A phenylalanine one place from the C terminus marks this site on bacterial dTDP-4-dehydrorhamnose 3,5-epimerase, offering a binder both an aromatic ring and a stretch of backbone to pair with. The binder here is a 112-residue nanobody. Nothing below comes from measurement: the structures and the effects on binding are all predictions.

Target sequence: MIEGVILAPLKRISVTKGDIFYALKSSDAVYSGFGEAYFSEIHPKEIKGWKRHKRMTLNIIPVNGAIGFVLYDNRPGSSTYGEFEHIVLSRNNNYQRLTVPPGLWMAFYCASNDTAMLMDIIPEPHDPDEADRLDLSAIKYDFI

Starting nanobody: EVQLVESGGGLVQAGGSLRLSCVASGITFGNGISAWYRQPPGNERDWVATINKNHRILADSVKGRFTVSRDNAKNTLYLQMNSLEPEDTATYYCWDLKYNIWGQGTLVTVSS

Here is the predicted structure of the unmutated complex.
């Protein structure tokens, strides 16, 4: 498991007429303040990435469908330097929050037959200079 | 014609084992991502296992009981299911990311 990555099981509460799916509380240890929350879709066959945040910790929740995440650690001095991690999350049967520390390269793909959706909760508003991007081919990983 | 064809399903008693196969035709499984899903009767399709060259990952509900493998020489994806429980009763589907194609499914029924 890559250093600093956290998977936390999320509560699902059975309620007549529709269940409650918990996401993030200000009392959670991974909470570092609120700047922005946004949804990101991913269509079948598509892969988004690579993206790396320079200073923000991400808290990511699967909202619809199933999503595969691939993380790559090339942080200098990390105990997991050079490692990949592959995680599949879904609301149905693997409902967990994924916490991604700064400095990791992340890609994600649709792991369901219809468009999937995640929510990303970040501690600061979006800043275009705070993230780096690479083409998928720049880091070799066997998606296809 | 491009297709995935699952086989190996059937009726089995609890505690038993089955091996499912998914044969690809018209395409080849390479090193990329393929997966197994299942749909219990009257329920949504659930993720079971994912494989590529580097990783094999399983849903928590089947860890320690199921394994996923792929034989590229036979162009076949496998799901080995051991210690089967009645809750494993479902139609099992294979899937491939590159082509976004699904098989027709194979029914597994686990009796108590």
């Amino acid at each position: 498991m890559i250093e600093g990555v956290i998977l936390a099981p999320l509560k699902r509460i059975s309620v007549t007429k529709g269940d409650i799916f918990y996401a993030l509380k200000s009392s959670d240890a991974v909470y570092s303040g609120f700047g922005e929350a946004y949804f990101s879709e991913i269509h079948p066959k598509e892969i988004k990435g690579w993206k790396r945040h320079k200073r923000m910790t991400l808290n990511i929740i699967p909202v619809n469908g199933a999503i595969g995440f691939v993380l790559y650690d090339n942080r200098p001095g990390s105990s997991t330097y050079g490692e990949f991690e592959h995680i599949v999350l879904s609301r149905n049967n693997n409902y967990q929050r994924l916490t991604v520390p700064p400095g990791l390269w992340m890609a994600f793909y649709c792991a369901s037959n219809d468009t999937a959706m995640l929510m990303d909760i970040i501690p600061e508003p979006h800043d275009p200079d705070e993230a780096d991007r690479l083409d998928l081919s720049a880091i070799k990983y066997d998606f296809i | 014609e491009v297709q995935l064809v699952e086989s190996g399903g059937g009726l089995v008693q609890a505690g038993g084992s089955l091996r499912l196969s998914c044969v690809a035709s018209g395409i080849t499984f390479g090193n990329g991502i393929s997966a197994w899903y299942r749909q219990p009767p009257g329920n949504e399709r659930d993720w079971v296992a994912t494989i590529n060259k580097n990783h094999r990952i399983l849903a928590d509900s089947v860890k320690g009981r199921f394994t996923v493998s792929r034989d590229n020489a036979k162009n076949t994806l496998y799901l080995q299911m051991n210690s089967l429980e009645p809750e494993d009763t479902a139609t099992y589907y294979c899937w491939d990311l590159k082509y976004n194609i699904w098989g027709q499914g194979t029914l597994v029924t686990v009796s108590s």

Numbering runs sequentially along each chain and follows no antibody scheme. In the starting design, I33 of CDR1 makes a backbone-to-backbone hydrogen bond with that phenylalanine, target F143. CDR2 lies along target F84 to V88 and reaches Y141 and D142, while CDR3 meets target K45, Y109, A111 and I144. The framework adds contacts around target N92, N93 and N113. Each mutant is made from the incumbent, the best design so far, and compared with it. All substitutions are in the binder.

The first mutant combines N54Q and I57V in CDR2, where N54 rests on target Y141 and I57 spans target H86, I87 and V88. Predicted affinity increases relative to the starting design, and this mutant becomes the incumbent. Q54 keeps Y141 and adds packing and a hydrogen bond with target D142, while V57 touches only H86. The extra methylene of glutamine may bring its amide within reach of the acid, although neither substitution is tested alone.

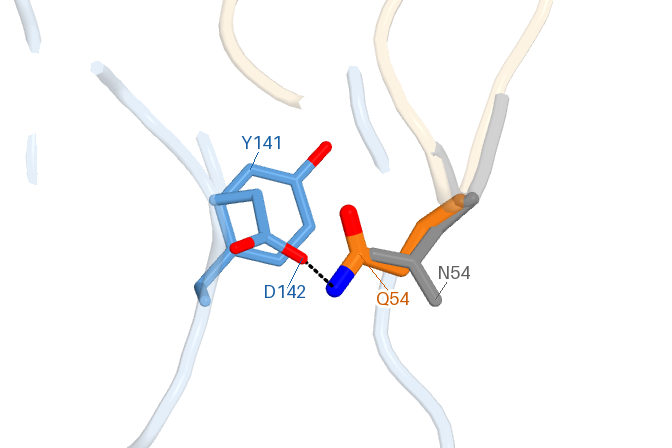
N54Q beside target Y141 and D142, with the old side chain in gray, the new one in orange and target residues in blue. Each close-up shows one of several predicted models, with close polar atoms joined by dashes; the text goes by what most predictions agree on, which may be fewer bonds.

Q54R and H55L change neighboring CDR2 residues. Q54 contacts target Y141 and D142, and H55 lies against target F84, E85, H86 and Y141, hydrogen bonding to Y141 and the F84 backbone. The prediction is a worse binder, and the pair is dropped. R54 leaves D142 for F84 and the backbone of target K140, still touching Y141. L55 preserves the packing but has no polar group for the hydrogen bonds. Lost polar contacts at either position could account for the decline.

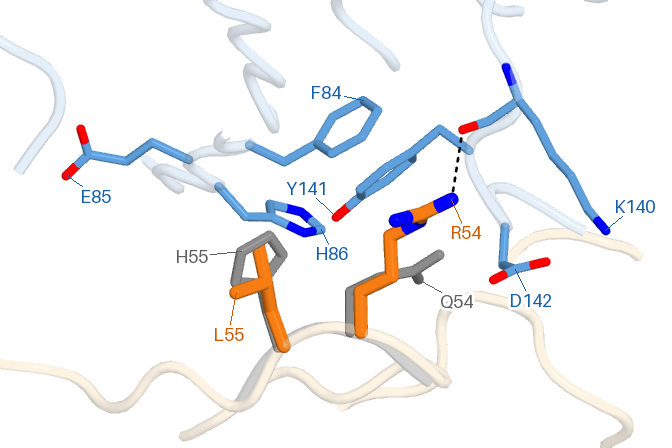
H55L and Q54R with target F84, E85, H86, K140, Y141 and D142.

A59T alters a CDR2 alanine that only grazes target N93. With this substitution, the binder is expected to bind about as strongly as before, so A59 stays. The threonine forms a hydrogen bond to the N93 backbone, which may do little more than replace a bond to water.

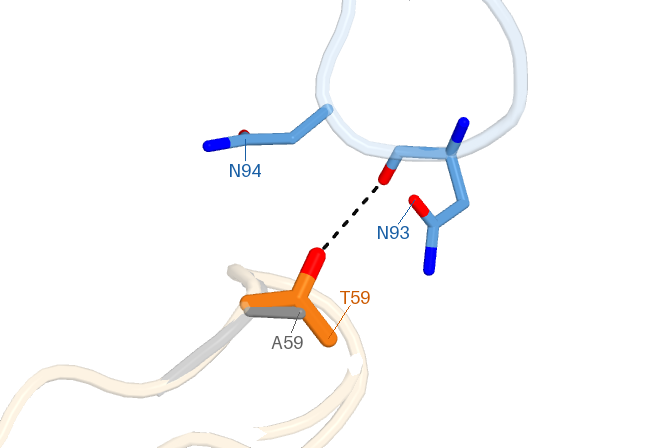
A59T near target N93 and N94.

K98Q replaces the CDR3 lysine that leans on I144, the target's last residue. In the computed comparison, the mutant underperforms the incumbent by a wide margin. Q98 still touches I144, but binder L97 loses that residue and binder H55 loses target E85. The lysine's positive charge may suit the acidic end of the target chain, though no salt bridge is seen to support that reading.

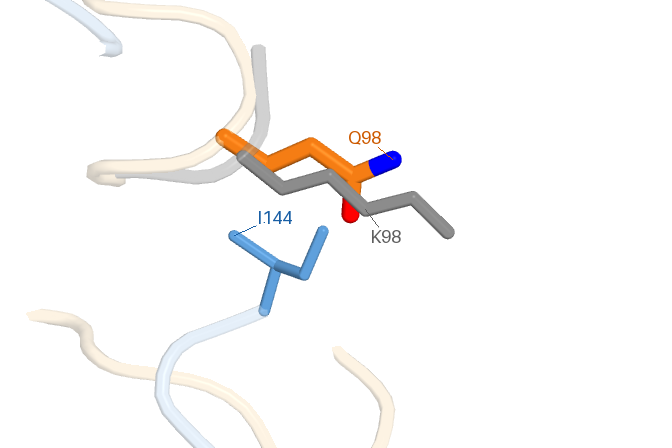
K98Q next to target I144.

V57P in CDR2 comes with W95F in CDR3. The valine touches target H86, and the tryptophan covers target Y109 and A111. Modelling suggests that the pair severely hinders recognition of the target, and it is not kept. The mutant cannot be placed reliably, so its contacts are unknown. Proline could distort the CDR2 backbone and the smaller ring could leave a gap, but their effects cannot be separated.

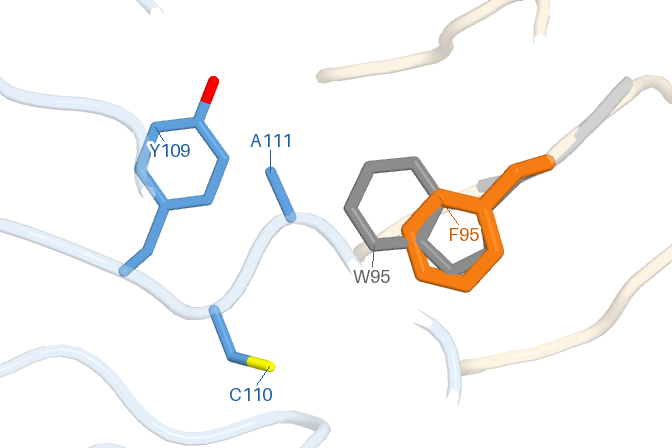
W95F overlaid on the earlier design's pose, with target Y109, C110 and A111.

I33N changes the CDR1 residue that sits among target H86, Y109 and F143 and pairs with the F143 backbone. Predicted affinity falls far below the incumbent's, and no dependable binding geometry emerges. Asparagine is close to isoleucine in size, so the likely problem is the cost of burying a polar amide among these rings.

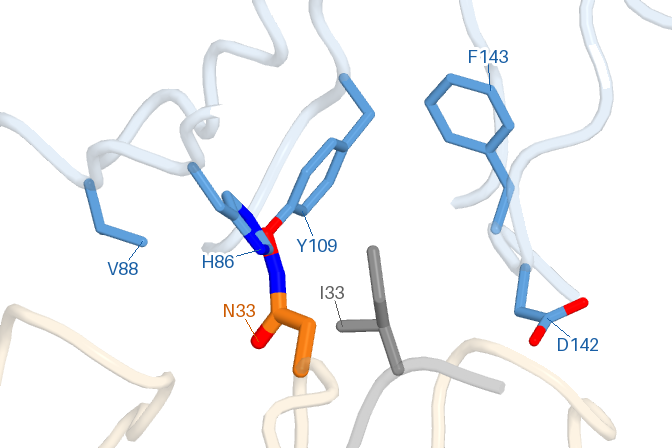
I33N with target H86, V88, Y109, D142 and F143.

L97Y puts tyrosine in place of a CDR3 leucine that contacts target Y109 and I144. The computed result is essentially no change in binding, and the leucine is retained. Y97 keeps both partners, extends to target K45 and I47, and hydrogen bonds to the backbone of target E46. Binder W95 meanwhile loses Y109, which may offset what the larger ring gains.

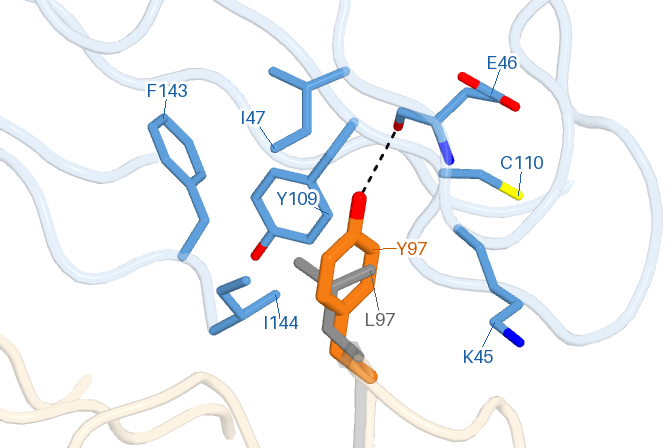
L97Y among target K45, E46, I47, Y109 and I144.

I33F returns to the isoleucine nestled against target H86, Y109 and F143. With this substitution, the binder is predicted to bind less strongly, so I33 remains. F33 holds the same partners and the backbone bond, and also reaches target V70 and Y141. Elsewhere, binder T50 gains target H86 and binder S61 bonds to target N93, while binder N52 loses its packing against Y141. The ring may be bulky enough to shift CDR2, so that broader contact comes with a poorer fit.

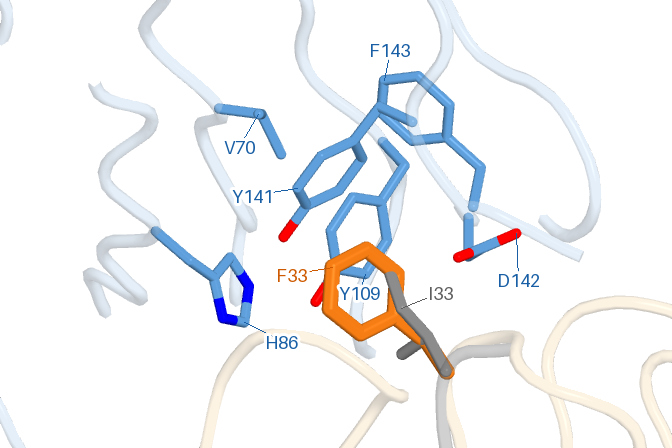
I33F with target V70, H86, Y109, Y141 and F143.

N52F and V57T both fall in CDR2. N52 lies against target Y141 and hydrogen bonds to it and to the backbone of target D142, while V57 meets target H86. As modelled, this mutant performs far below the incumbent, and its position on the target is uncertain. One substitution removes a hydrogen-bonding amide and the other adds a hydroxyl at a packing contact, so either might contribute.

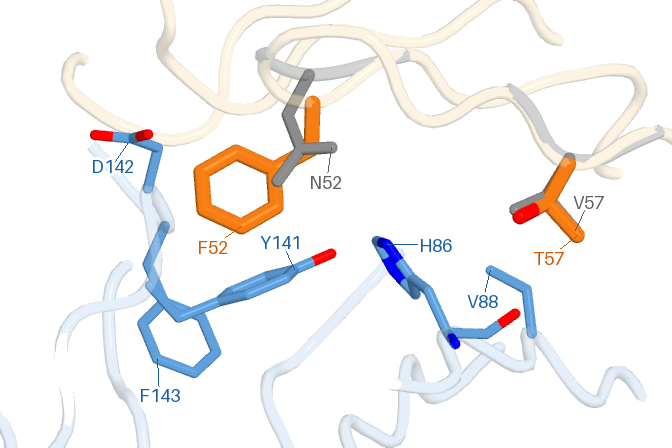
N52F and V57T superposed on the earlier design's pose, with target H86, V88, Y141, D142 and F143.

N52F alone replaces the same asparagine, with its bonds to target Y141 and D142, and leaves V57 in place. The model indicates that this greatly impairs recognition, again without a trustworthy complex. N52F is therefore enough to cause a large loss, which leaves the effect of V57T unknown. Phenylalanine cannot make the amide's hydrogen bonds and is probably too large for the space.

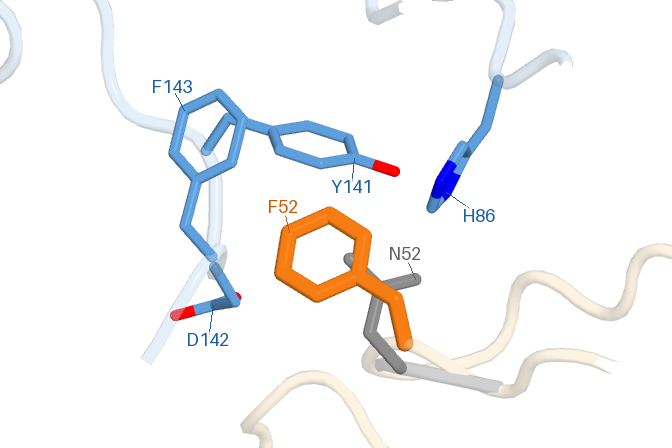
N52F laid onto the earlier design's pose, beside target H86, Y141, D142 and F143.

L97S exchanges the leucine on target Y109 and I144 for serine. Computed affinity drops sharply relative to the incumbent, and the mutant has no well-defined placement. A short polar side chain presumably leaves this largely nonpolar patch uncovered, whereas leucine and tyrosine can both fill it.

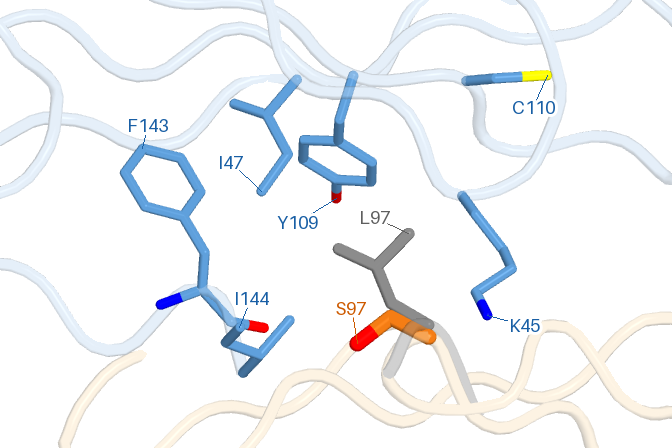
L97S in the earlier design's pose, with target K45, I47, Y109, F143 and I144.

I33L and K98P involve both CDR1 and CDR3, where I33 contacts target H86, Y109 and F143 and K98 contacts target I144. The prediction is a much worse binder, with a complex too uncertain to interpret, and neither substitution is kept. Leucine branches differently from isoleucine, and proline removes a charge while constraining the loop. Either could be responsible, so this does not show whether leucine alone is tolerated.

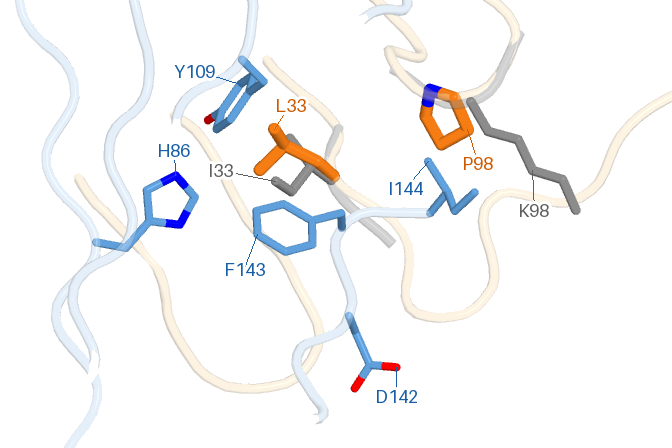
I33L and K98P overlaid on the earlier design's pose, with target H86, Y109, D142, F143 and I144.

L97M swaps the leucine touching target Y109 and I144 for methionine. The resulting binder is expected to hold the target about as strongly as the incumbent, which stands. M97 keeps Y109 and trades I144 for target I47, and binder W95 loses its Y109 contact. Another sizeable hydrophobic side chain seems to serve about equally well here.

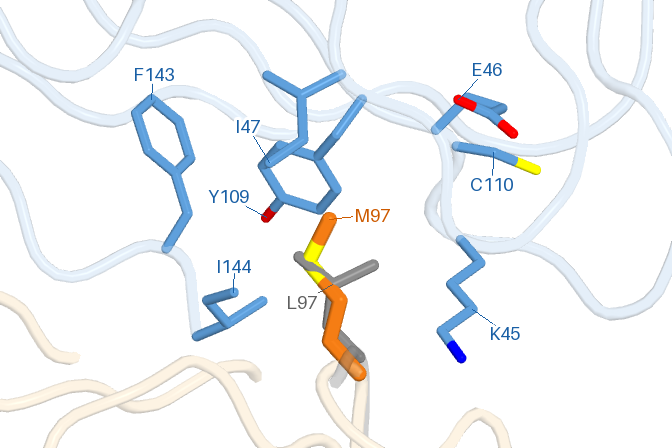
L97M among target K45, I47, Y109, F143 and I144.

L58Y changes a CDR2 leucine that has no consistent contact with the target. In the prediction, the mutant outperforms the incumbent and takes its place, adding Y58 to Q54 and V57. The tyrosine makes no lasting contact either, so the interface does not explain the gain. An effect on the conformation of CDR2 is one possibility.

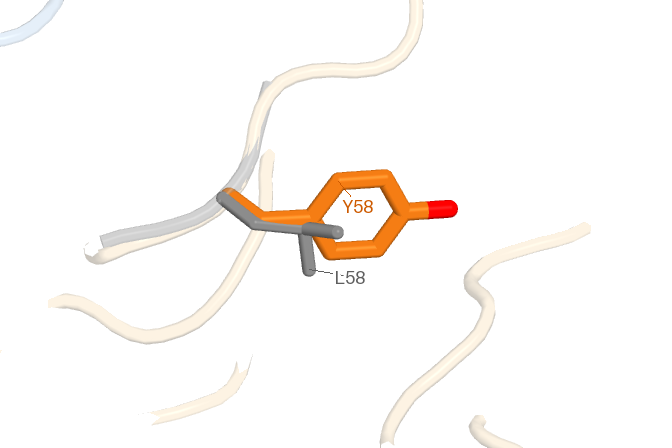
L58Y, with no target residue near enough to be drawn.

K98G substitutes glycine for the lysine lying against target I144. Modelling suggests that this strongly hinders recognition, and no reliable bound arrangement is found. Glycine removes the side chain and loosens the backbone. Since glutamine also fares badly despite reaching I144, the loss of charge is a plausible common cause, and K98 stays.

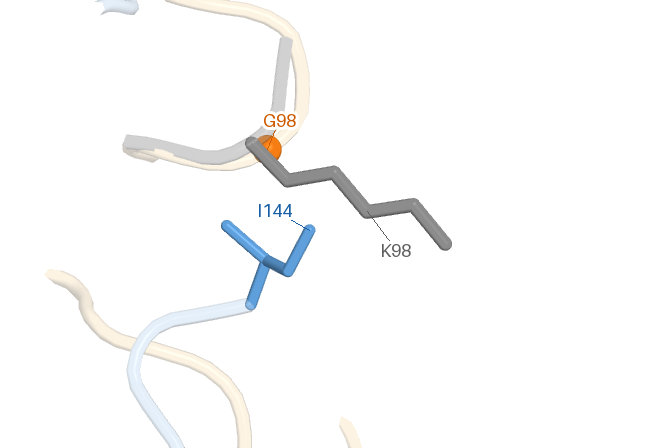
K98G superposed on the earlier design's pose, next to target I144.

N100Y alters a CDR3 asparagine that rests against target K45. Predicted affinity roughly matches the incumbent's, and the substitution is not carried forward. Y100 touches target P44, K45 and C110 and hydrogen bonds to the backbones of target C110 and S112, while binder L97 picks up target F143. The added contacts bring no clear benefit, perhaps because stripping water from these polar groups costs as much as it returns.

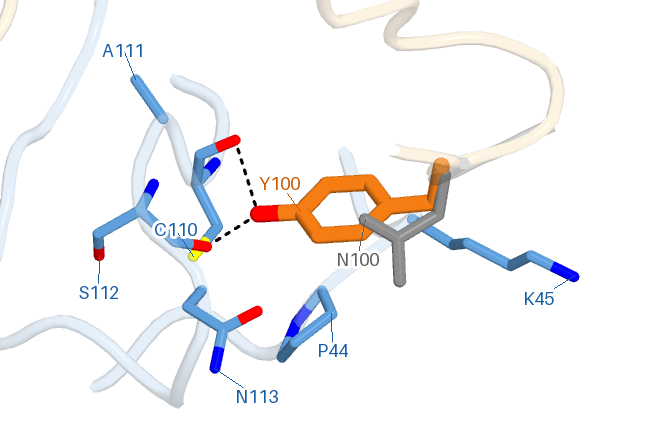
N100Y with target P44, K45, C110, A111, S112 and N113.

G32L in CDR1 is paired with T50S in CDR2. G32 only brushes target D142, F143 and I144, and T50 is similarly marginal against target H86, V88 and Y109. The computed outcome is a far worse binder, and the incumbent stands. L32 settles against I144, and S50 stays at the fringe of H86 and V88. Packing is lost between binder N52 and target Y141, and between binder W95 and Y109. Replacing glycine may reshape the loop beside binder I33, or the threonine methyl may support its neighbors; this mutant cannot distinguish the two.

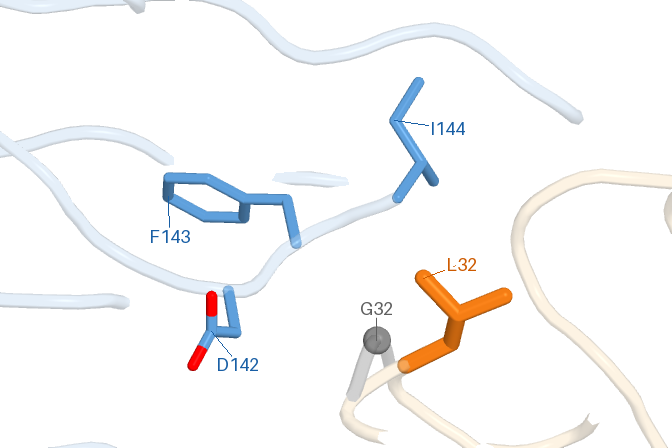
G32L beside target D142, F143 and I144.

H55S in CDR2 is combined with L97F in CDR3. H55 contacts target F84, E85, H86 and Y141, with hydrogen bonds to Y141 and the F84 backbone. In this incumbent, L97 touches target K45, I47, Y109 and I144. With both substitutions, the binder is predicted to bind more strongly, and both are kept. S55 gives up F84 and E85 but stays against H86 and hydrogen bonds to H86 and Y141. F97 retains the leucine's partners and adds target F143. Elsewhere, the backbone of binder R45 bonds to target N92, binder W47 reaches target N94, and binder Q54 bonds to the target D142 backbone, while binder W95 loses Y109. A small polar residue at 55 and a nonpolar ring at 97 may let the whole binder seat more closely, but the credit belongs to the pair.

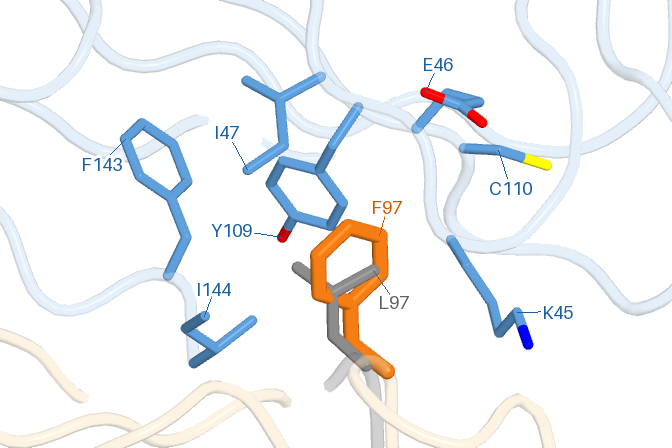
L97F among target K45, I47, Y109, F143 and I144.

That mutant is the best design overall, carrying N54Q, H55S, I57V, L58Y and L97F. It is predicted to bind far better than the starting nanobody, and its interface is modelled with confidence.

Final sequence: EVQLVESGGGLVQAGGSLRLSCVASGITFGNGISAWYRQPPGNERDWVATINKQSRVYADSVKGRFTVSRDNAKNTLYLQMNSLEPEDTATYYCWDFKYNIWGQGTLVTVSS

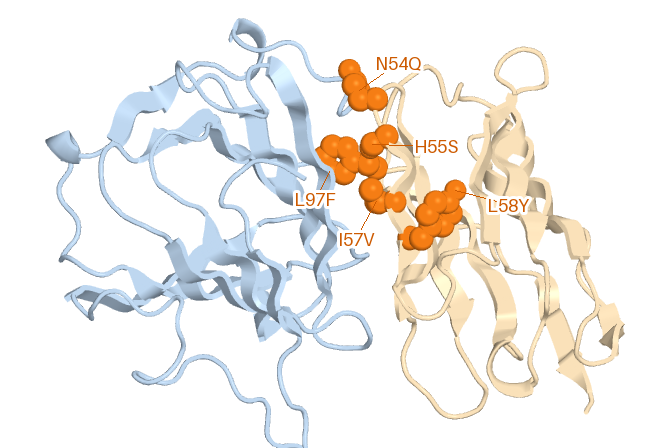
The whole final complex, with the target in pale blue, the binder in pale orange and the side chains that differ from the start as orange spheres.

The predictions favor a binder that holds the target's C-terminal stretch, Y141 to I144, together with nearby H86 and Y109. At binder position 33 they prefer isoleucine, a medium-sized hydrophobic residue whose backbone pairs with target F143. In CDR2 they favor hydrogen bonding to target H86, Y141 and D142, through asparagine at 52 and, on the evidence of paired substitutions only, glutamine at 54 and serine at 55. Valine is accommodated at 57, and tyrosine at 58 helps for reasons the contacts do not show. In CDR3, position 97 calls for a sizeable hydrophobic or aromatic side chain, with phenylalanine in the best combination, and 98 does best as lysine. Framework contacts with target N92 and N93 are present in both the starting and final designs, but their importance is untested.

The substitutions to avoid, by these predictions, are a polar amide or a bulky ring at 33, a bulky ring at 52, a small polar residue at 97 and removal of the lysine at 98. Q54R with H55L, V57P with W95F, and G32L with T50S are disfavored as pairs. Extra contacts alone, as at 59 and 100, bring no clear predicted gain: this target appears to reward side chains whose size and polarity match the surface around its C terminus.